Interviewer: What surface does this 64-residue minibinder cover on its target, a HicB family antitoxin from Paenibacillus?

The target sequence is: MEKDIDYYMSLPYTQRVNRVEDEDGAYFFAKIEELPGCHTDGNTAEEAIVELQQVMRDYLEVKLEMGASIPEPTGLPSGKFPLRLPKSLHAELQQMAAREEVSLNQLMVYILAKAAGSGSNEEAAALN

The starting binder is: MTPEQAQAENDFVIDFKIERAILRRMKRRAEEDGNTKRAAKVAQQLVDLQAFYDEIMAVFAGLA

Co-folded model of the target and the binder:
Amino acid sequence: MEKDIDYYMSLPYTQRVNRVEDEDGAYFFAKIEELPGCHTDGNTAEEAIVELQQVMRDYLEVKLEMGASIPEPTGLPSGKFPLRLPKSLHAELQQMAAREEVSLNQLMVYILAKAAGSGSNEEAAALN
Amino acid sequence: MTPEQAQAENDFVIDFKIERAILRRMKRRAEEDGNTKRAAKVAQQLVDLQAFYDEIMAVFAGLA
Repeated sequence: MEKDIDYYMSLPYTQRVNRVEDEDGAYFFAKIEELPGCHTDGNTAEEAIVELQQVMRDYLEVKLEMGASIPEPTGLPSGKFPLRLPKSLHAELQQMAAREEVSLNQLMVYILAKAAGSGSNEEAAALN
Repeated sequence: MTPEQAQAENDFVIDFKIERAILRRMKRRAEEDGNTKRAAKVAQQLVDLQAFYDEIMAVFAGLA
């Protein structure tokens, strides 16, 4: 399936809006974080956000027509990050994983999911 | 000019045209609202954008 305007408009781009005050009084500035230059303003936050949708559509249409690259939002985090542990804790977790016959990574996922209250038995069961 | 430099020039032109269109739209909306100081600020942003564009295009022309 080709990536068209509807594909990009459905992605979870990050909208930022903030109040700006200058010599004209206050106004609202809105932008799409992942799309450089994709921004607008409005007299209210709602106006700026609504206007931003049309500006975003126009931005993406030009990029698509010209064959330019379009940044995509990352969506969810990758699920990977570095973690440093005290040596004794690391050793304890390794022993626990060995007793449970799982990898250290699998044990850590289970512990973190339980602590976070992930909510579904299917998610906890996937540890296996 | 290398293919990479030619692509960078093309990307820059596209981005310039998009930002110019966006700023023109913002200026028009400020004028319609009677917000003359805001419109003047956006007009200055358009002048600055054009000057920047002209500078960068001169760099690309020197590479050709």

Designer: It covers a largely hydrophobic helical patch and an acidic area beside it. The binder's first helix lays Ile14, Ile18 and Ile22 along target Met66, Val62, Tyr59 and Val55, while its Arg25 and Arg29 meet the acidic group of Asp41, Glu47 and Glu51. The second helix adds a few contacts through basic side chains. All structures and binding changes here are computed predictions, not measurements.

Interviewer: Up, down or flat: how does Arg38Ala affect binding?

Designer: Flat, by prediction. Arg38, on the binder's second helix, rests against target Tyr27 and forms a salt bridge with Asp41. Alanine keeps neither contact, so they seem dispensable here. The starting sequence remains the working design.

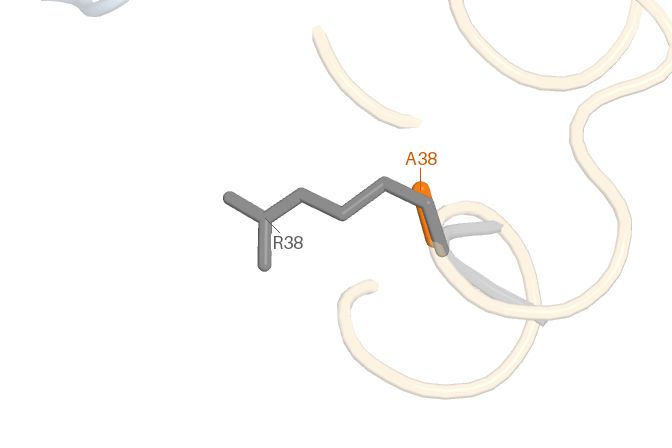
Arg38Ala, with the old binder laid onto the new pose, the old side chain gray and the new one orange; target residues, blue elsewhere, are too distant to draw. Only one of the repeated predictions is pictured each time, with dashes for its possible hydrogen bonds; the text counts only contacts that most of the models share.

Interviewer: What happens to binding when the binder carries Met26Lys?

Designer: Predicted binding improves. Methionine on the first helix lies against target Thr40, whereas lysine forms a salt bridge with neighbouring Asp41, which binder Arg29 gives up. A positive charge plausibly suits this acidic area, although binder Val13 and Arg25 also gain packing. This mutant becomes the working design.

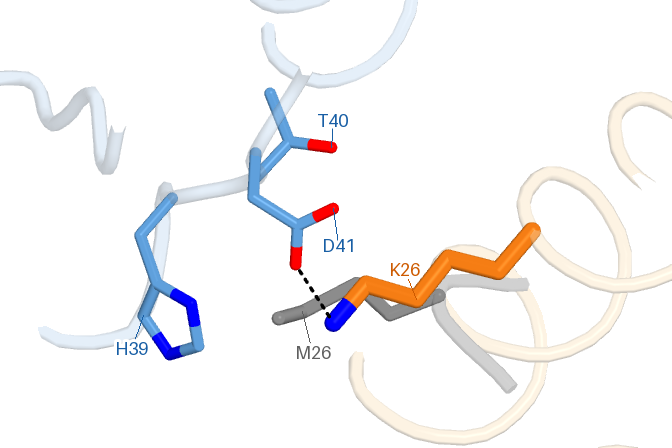
Met26Lys beside target His39, Thr40 and Asp41.

Interviewer: Does Ile14Asp reduce the binder's hold on the target?

Designer: Yes, the modelled hold is greatly reduced. Binder Ile14 sits against target Lys63 and Met66, and with aspartate there the binder cannot be placed reliably. A likely reason is the cost of stripping water from a charged group at a greasy surface. Ile14 stays.

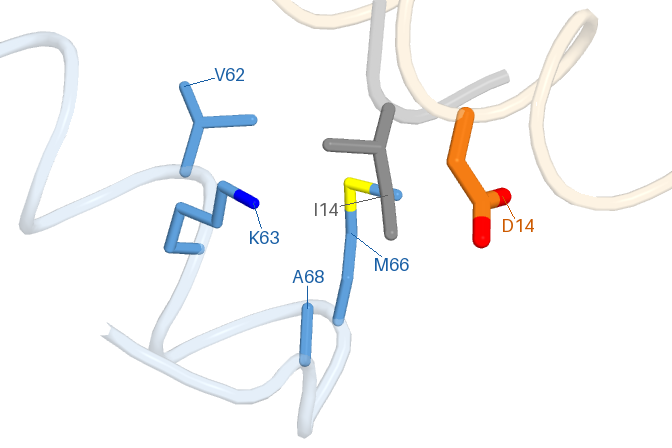
Ile14Asp with target Val62, Lys63, Met66 and Ala68.

Interviewer: Is the binder improved by Lys17Arg + Arg38Lys?

Designer: It appears not; predicted binding is about the same. Arg17, on the first helix, keeps lysine's packing against target Val62 and Met66 and adds a salt bridge to Glu65. Binder Lys38 preserves the bridge to target Asp41. Both substitutions conserve charge, and the extra ion pair brings no evident net benefit, so neither is kept.

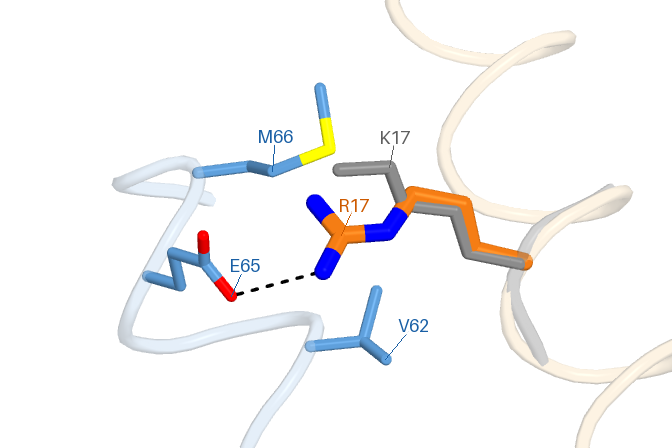
Lys17Arg near target Val62, Glu65 and Met66.

Interviewer: Does Asn10His + Arg29Lys send binding up, down or nowhere?

Designer: Down, in the prediction. Early in the first helix, Asn10 only grazes target Met66, while histidine packs against it and hydrogen bonds to its backbone. However, binder Arg29 engages target Glu47, Glu51 and the Asp41 backbone, and lysine retains only Glu47. Losing arginine's broad, multi-donor head may outweigh the gain, though this pair cannot separate the effects. Both are set aside.

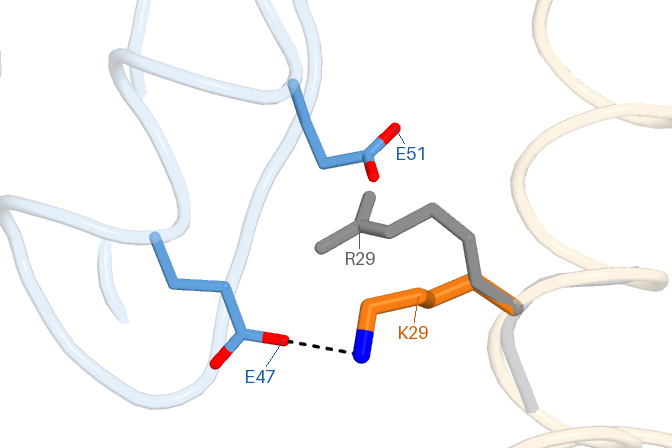
Arg29Lys with target Glu47 and Glu51, the old binder laid onto the new pose.

Interviewer: What becomes of binding with Ile14Tyr + Ala21His?

Designer: It is expected to deteriorate sharply. Tyr14 keeps target Met66 but loses Lys63. Midway along the first helix, His21 packs and hydrogen bonds with target Asp58, which alanine hardly reaches. Binder Val13, Lys17 and Arg25 each lose a hydrophobic contact, despite new contacts elsewhere. The larger rings may disturb how the helix sits, but neither can be blamed alone. The working design is unchanged.

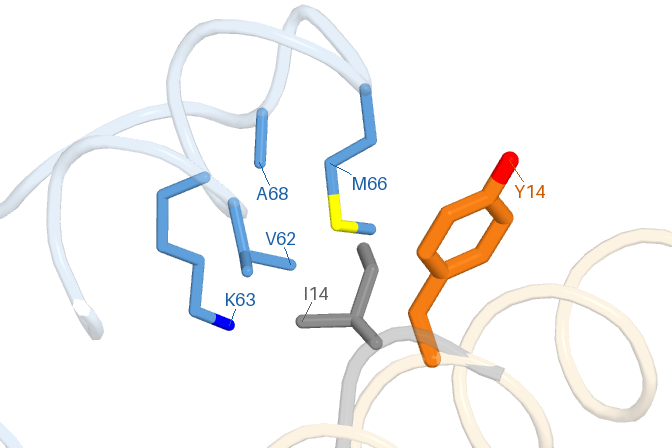
Ile14Tyr among target Val62, Lys63, Met66 and Ala68.

Interviewer: Does Ile18Leu loosen the hold?

Designer: Yes, the predicted hold is far weaker. Binder Ile18 nestles among target Tyr59, Val62 and Lys63. Leucine reaches only the first two, and binder Val13 comes away from target Met66. The two side chains have the same size but branch at different carbons, so this site seems to demand a particular shape as well as hydrophobicity. Ile18 stays.

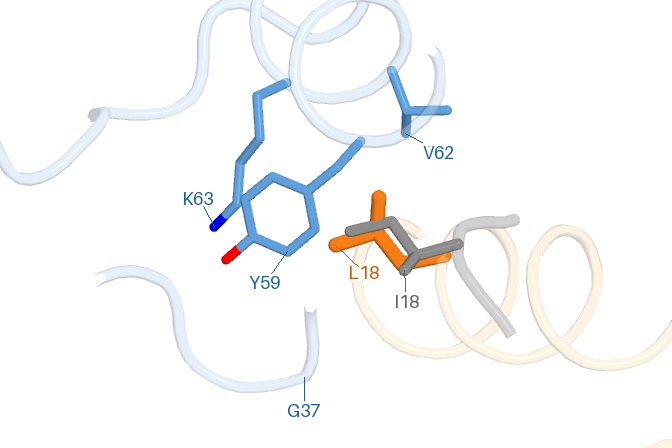
Ile18Leu with target Gly37, Tyr59, Val62 and Lys63.

Interviewer: Does Asn10Phe + Lys17Tyr make a better binder?

Designer: It appears not; computed binding worsens greatly. Phe10 finds target Ala68, but Tyr17 only brushes Val62, where lysine lies across both Val62 and Met66. Binder Val13 also loses target Met66. Lysine's flexible carbon chain may cover this patch better than a rigid ring, although the phenylalanine could share responsibility. Neither is carried forward.

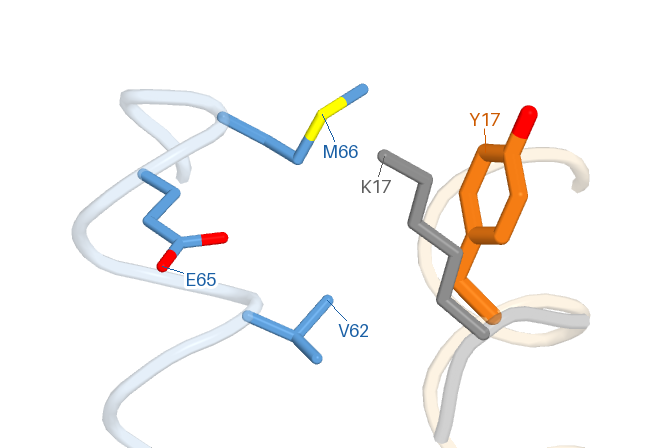
Lys17Tyr beside target Val62, Glu65 and Met66.

Interviewer: Up, down or flat for Ile22Gln?

Designer: Flat, as modelled. Glutamine preserves isoleucine's contact with target Val55 and adds a hydrogen bond to the backbone of Gly37. That bond may simply repay the cost of taking an amide out of water. The working design keeps Ile22.

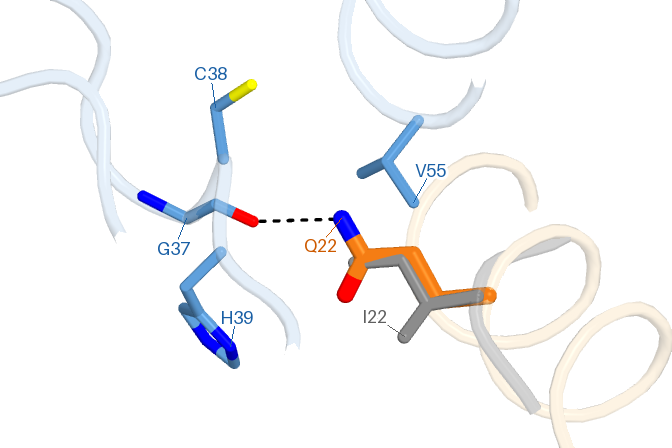
Ile22Gln with target Gly37, Cys38, His39 and Val55.

Interviewer: What happens when the binder carries Ile14Trp + Lys26His?

Designer: Predicted binding deteriorates severely. The working design has Ile14 against target Lys63 and Met66, and Lys26 paired with target Asp41. This mutant has no dependable bound arrangement to compare with those contacts. Tryptophan may be too bulky, and histidine is mostly uncharged, but their shares are unknown. Both are dropped.

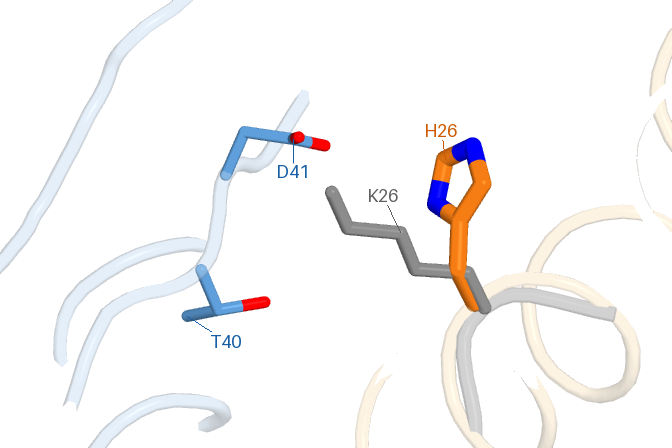
Lys26His near target Thr40 and Asp41, the mutant laid onto the earlier design's pose.

Interviewer: Does Ile14Phe alone reduce the hold?

Designer: Yes, the computed hold is reduced. Phenylalanine touches more of the target, adding Tyr59 and Val62 to Lys63 and Met66. Yet binder Ile18 loses target Lys63, and binder Arg25 loses target Val55. The ring may win its contacts at the expense of the rest of the helix, so Ile14 remains.

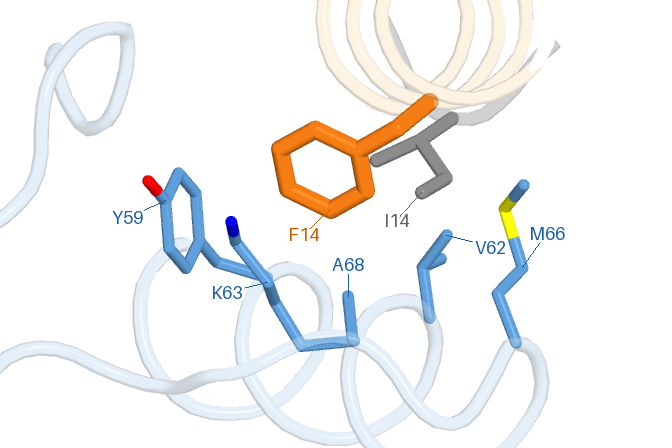
Ile14Phe among target Tyr59, Val62, Lys63, Met66 and Ala68.

Interviewer: Is the binder improved by Ile14Phe + Arg29Lys?

Designer: It appears not; predicted binding is far worse. No reliable placement emerges, so what replaces Ile14's packing and Arg29's polar network is unclear. The fall is larger than with Ile14Phe alone, suggesting that lysine at 29 carries its own cost, at least in this combination. The working design stands.

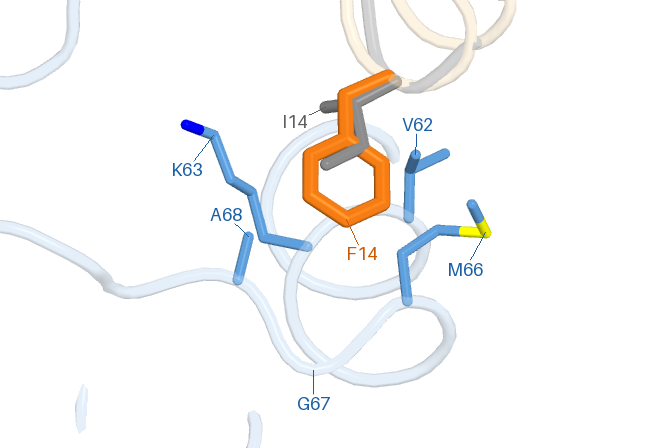
Ile14Phe with target Val62, Lys63, Met66 and Ala68, the mutant laid onto the earlier design's pose.

Interviewer: Is binding up, down or flat with Ile22Tyr + Arg25Lys?

Designer: Down, by a large predicted margin. Tyr22 leaves target Val55 for His39 and Thr40, and hydrogen bonds to Asp41. Lys25 keeps the salt bridge to target Glu51 but loses arginine's packing against Gln54 and Val55. The binder shifts, gaining polar contacts while its Lys17 and Ile18 lose target Val62. Those gains seem a poor exchange for the hydrophobic seat, and neither substitution is kept.

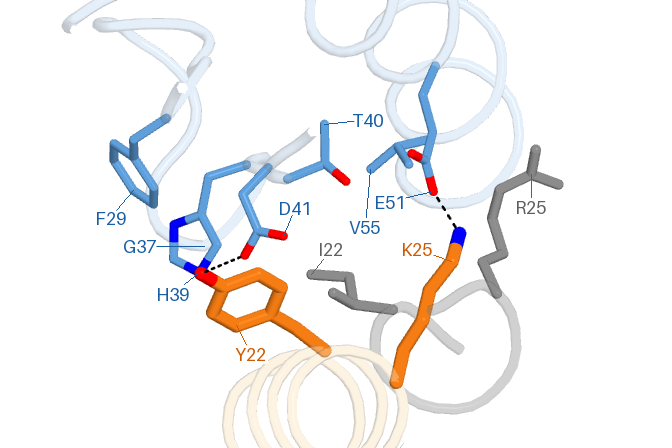
Ile22Tyr + Arg25Lys with target residues including His39, Thr40, Asp41, Glu51 and Val55.

Interviewer: How does binding respond to Ala21Ile + Lys26Met?

Designer: It is predicted to improve. Ile21 rests against target Asp58, which alanine scarcely meets, and the restored Met26 trades a salt bridge for packing against target Thr40 and Asp41. Binder Arg25 gains a bridge to target Asp58, and binder Arg29 regains one to Asp41. This mutant becomes the working design. It differs from the start only by Ala21Ile, so that substitution accounts for its lead over the start, perhaps by filling a gap. Whether methionine beats lysine alongside Ile21 is untested.

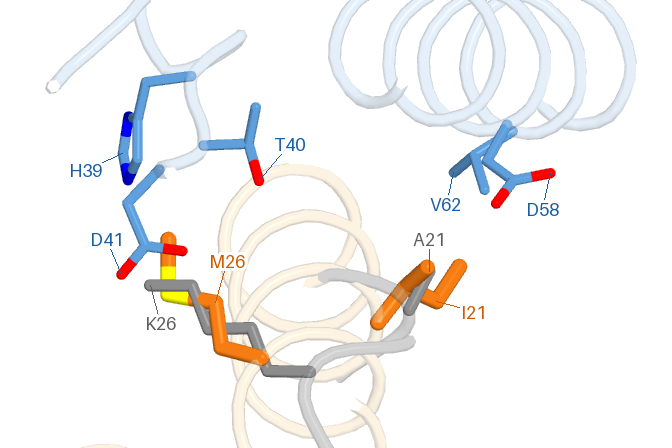
Ala21Ile + Lys26Met with target His39, Thr40, Asp41, Asp58 and Val62.

Interviewer: Does Asp33Pro + Lys37Thr weaken the hold?

Designer: Yes, the modelled hold weakens. Asp33, late in the first helix, hydrogen bonds to target Asn43, though it sits near the like charge of Glu47. Proline makes no lasting contact and may strain the helix. On the second helix, Lys37 packs and pairs with target Asp24, which threonine only skims. Either change could matter, and both are discarded.

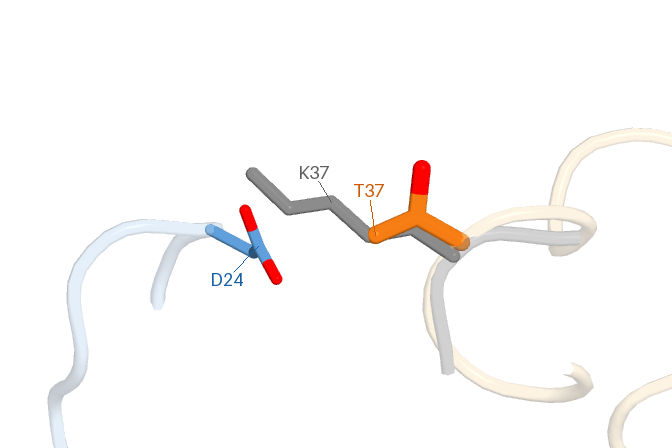
Lys37Thr beside target Asp24.

Interviewer: Is the binder improved by Ile14Thr?

Designer: It appears so; predicted binding improves. Threonine keeps isoleucine's contacts with target Lys63 and Met66. Binder Asn10 now hydrogen bonds to the backbone of target Met66, and binder Val13 packs against that residue. Threonine is smaller but likewise branched at the beta carbon, so it may let its neighbours settle closer without aspartate's charge or an aromatic ring's bulk. It joins the working design.

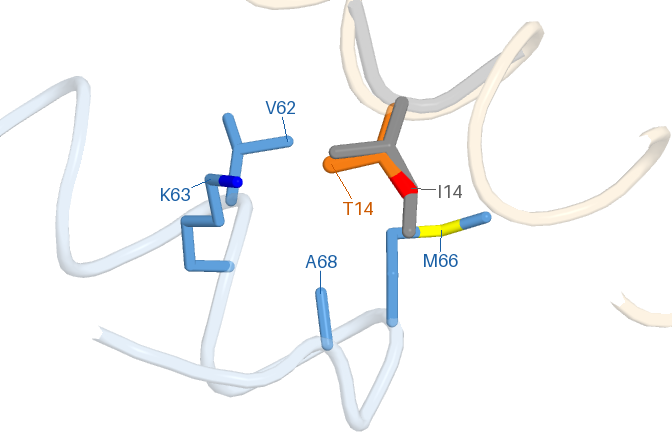
Ile14Thr with target Val62, Lys63, Met66 and Ala68.

Interviewer: Which design comes out best overall?

Designer: The one carrying Ile14Thr + Ala21Ile, which has a confidently modelled interface and far better predicted binding than the start.

Its sequence is: MTPEQAQAENDFVTDFKIERIILRRMKRRAEEDGNTKRAAKVAQQLVDLQAFYDEIMAVFAGLA

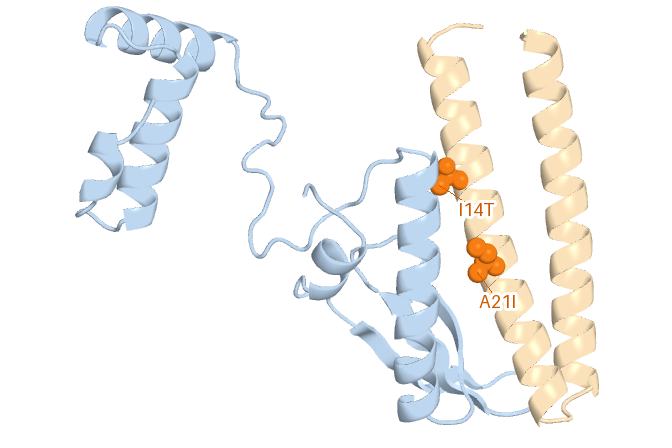
The whole final complex, with the target pale blue, the binder pale orange, and the side chains of Ile14Thr + Ala21Ile as orange spheres.

Interviewer: What does this target want from a binder?

Designer: The predictions favor a helix fitted closely against target Tyr59, Val62, Lys63 and Met66. On the binder, that means a compact, branched residue at 14, with threonine the best tried, and isoleucine at 18. They also favor isoleucine at 21, against target Asp58. Binder position 17 appears to suit lysine or arginine, and 22 accepts isoleucine or glutamine.

For the acidic area, they favor keeping binder Arg25 and Arg29, each bridging more than one target carboxylate, along with Asp33 and Lys37, although that evidence comes from paired substitutions. Position 26 can take methionine or lysine, and 38 is tolerant. They argue against aspartate or aromatic rings at 14, leucine at 18 and, less certainly, tyrosine at 17 or 22 and proline at 33. A new contact seems worth little if it unseats the packing around it.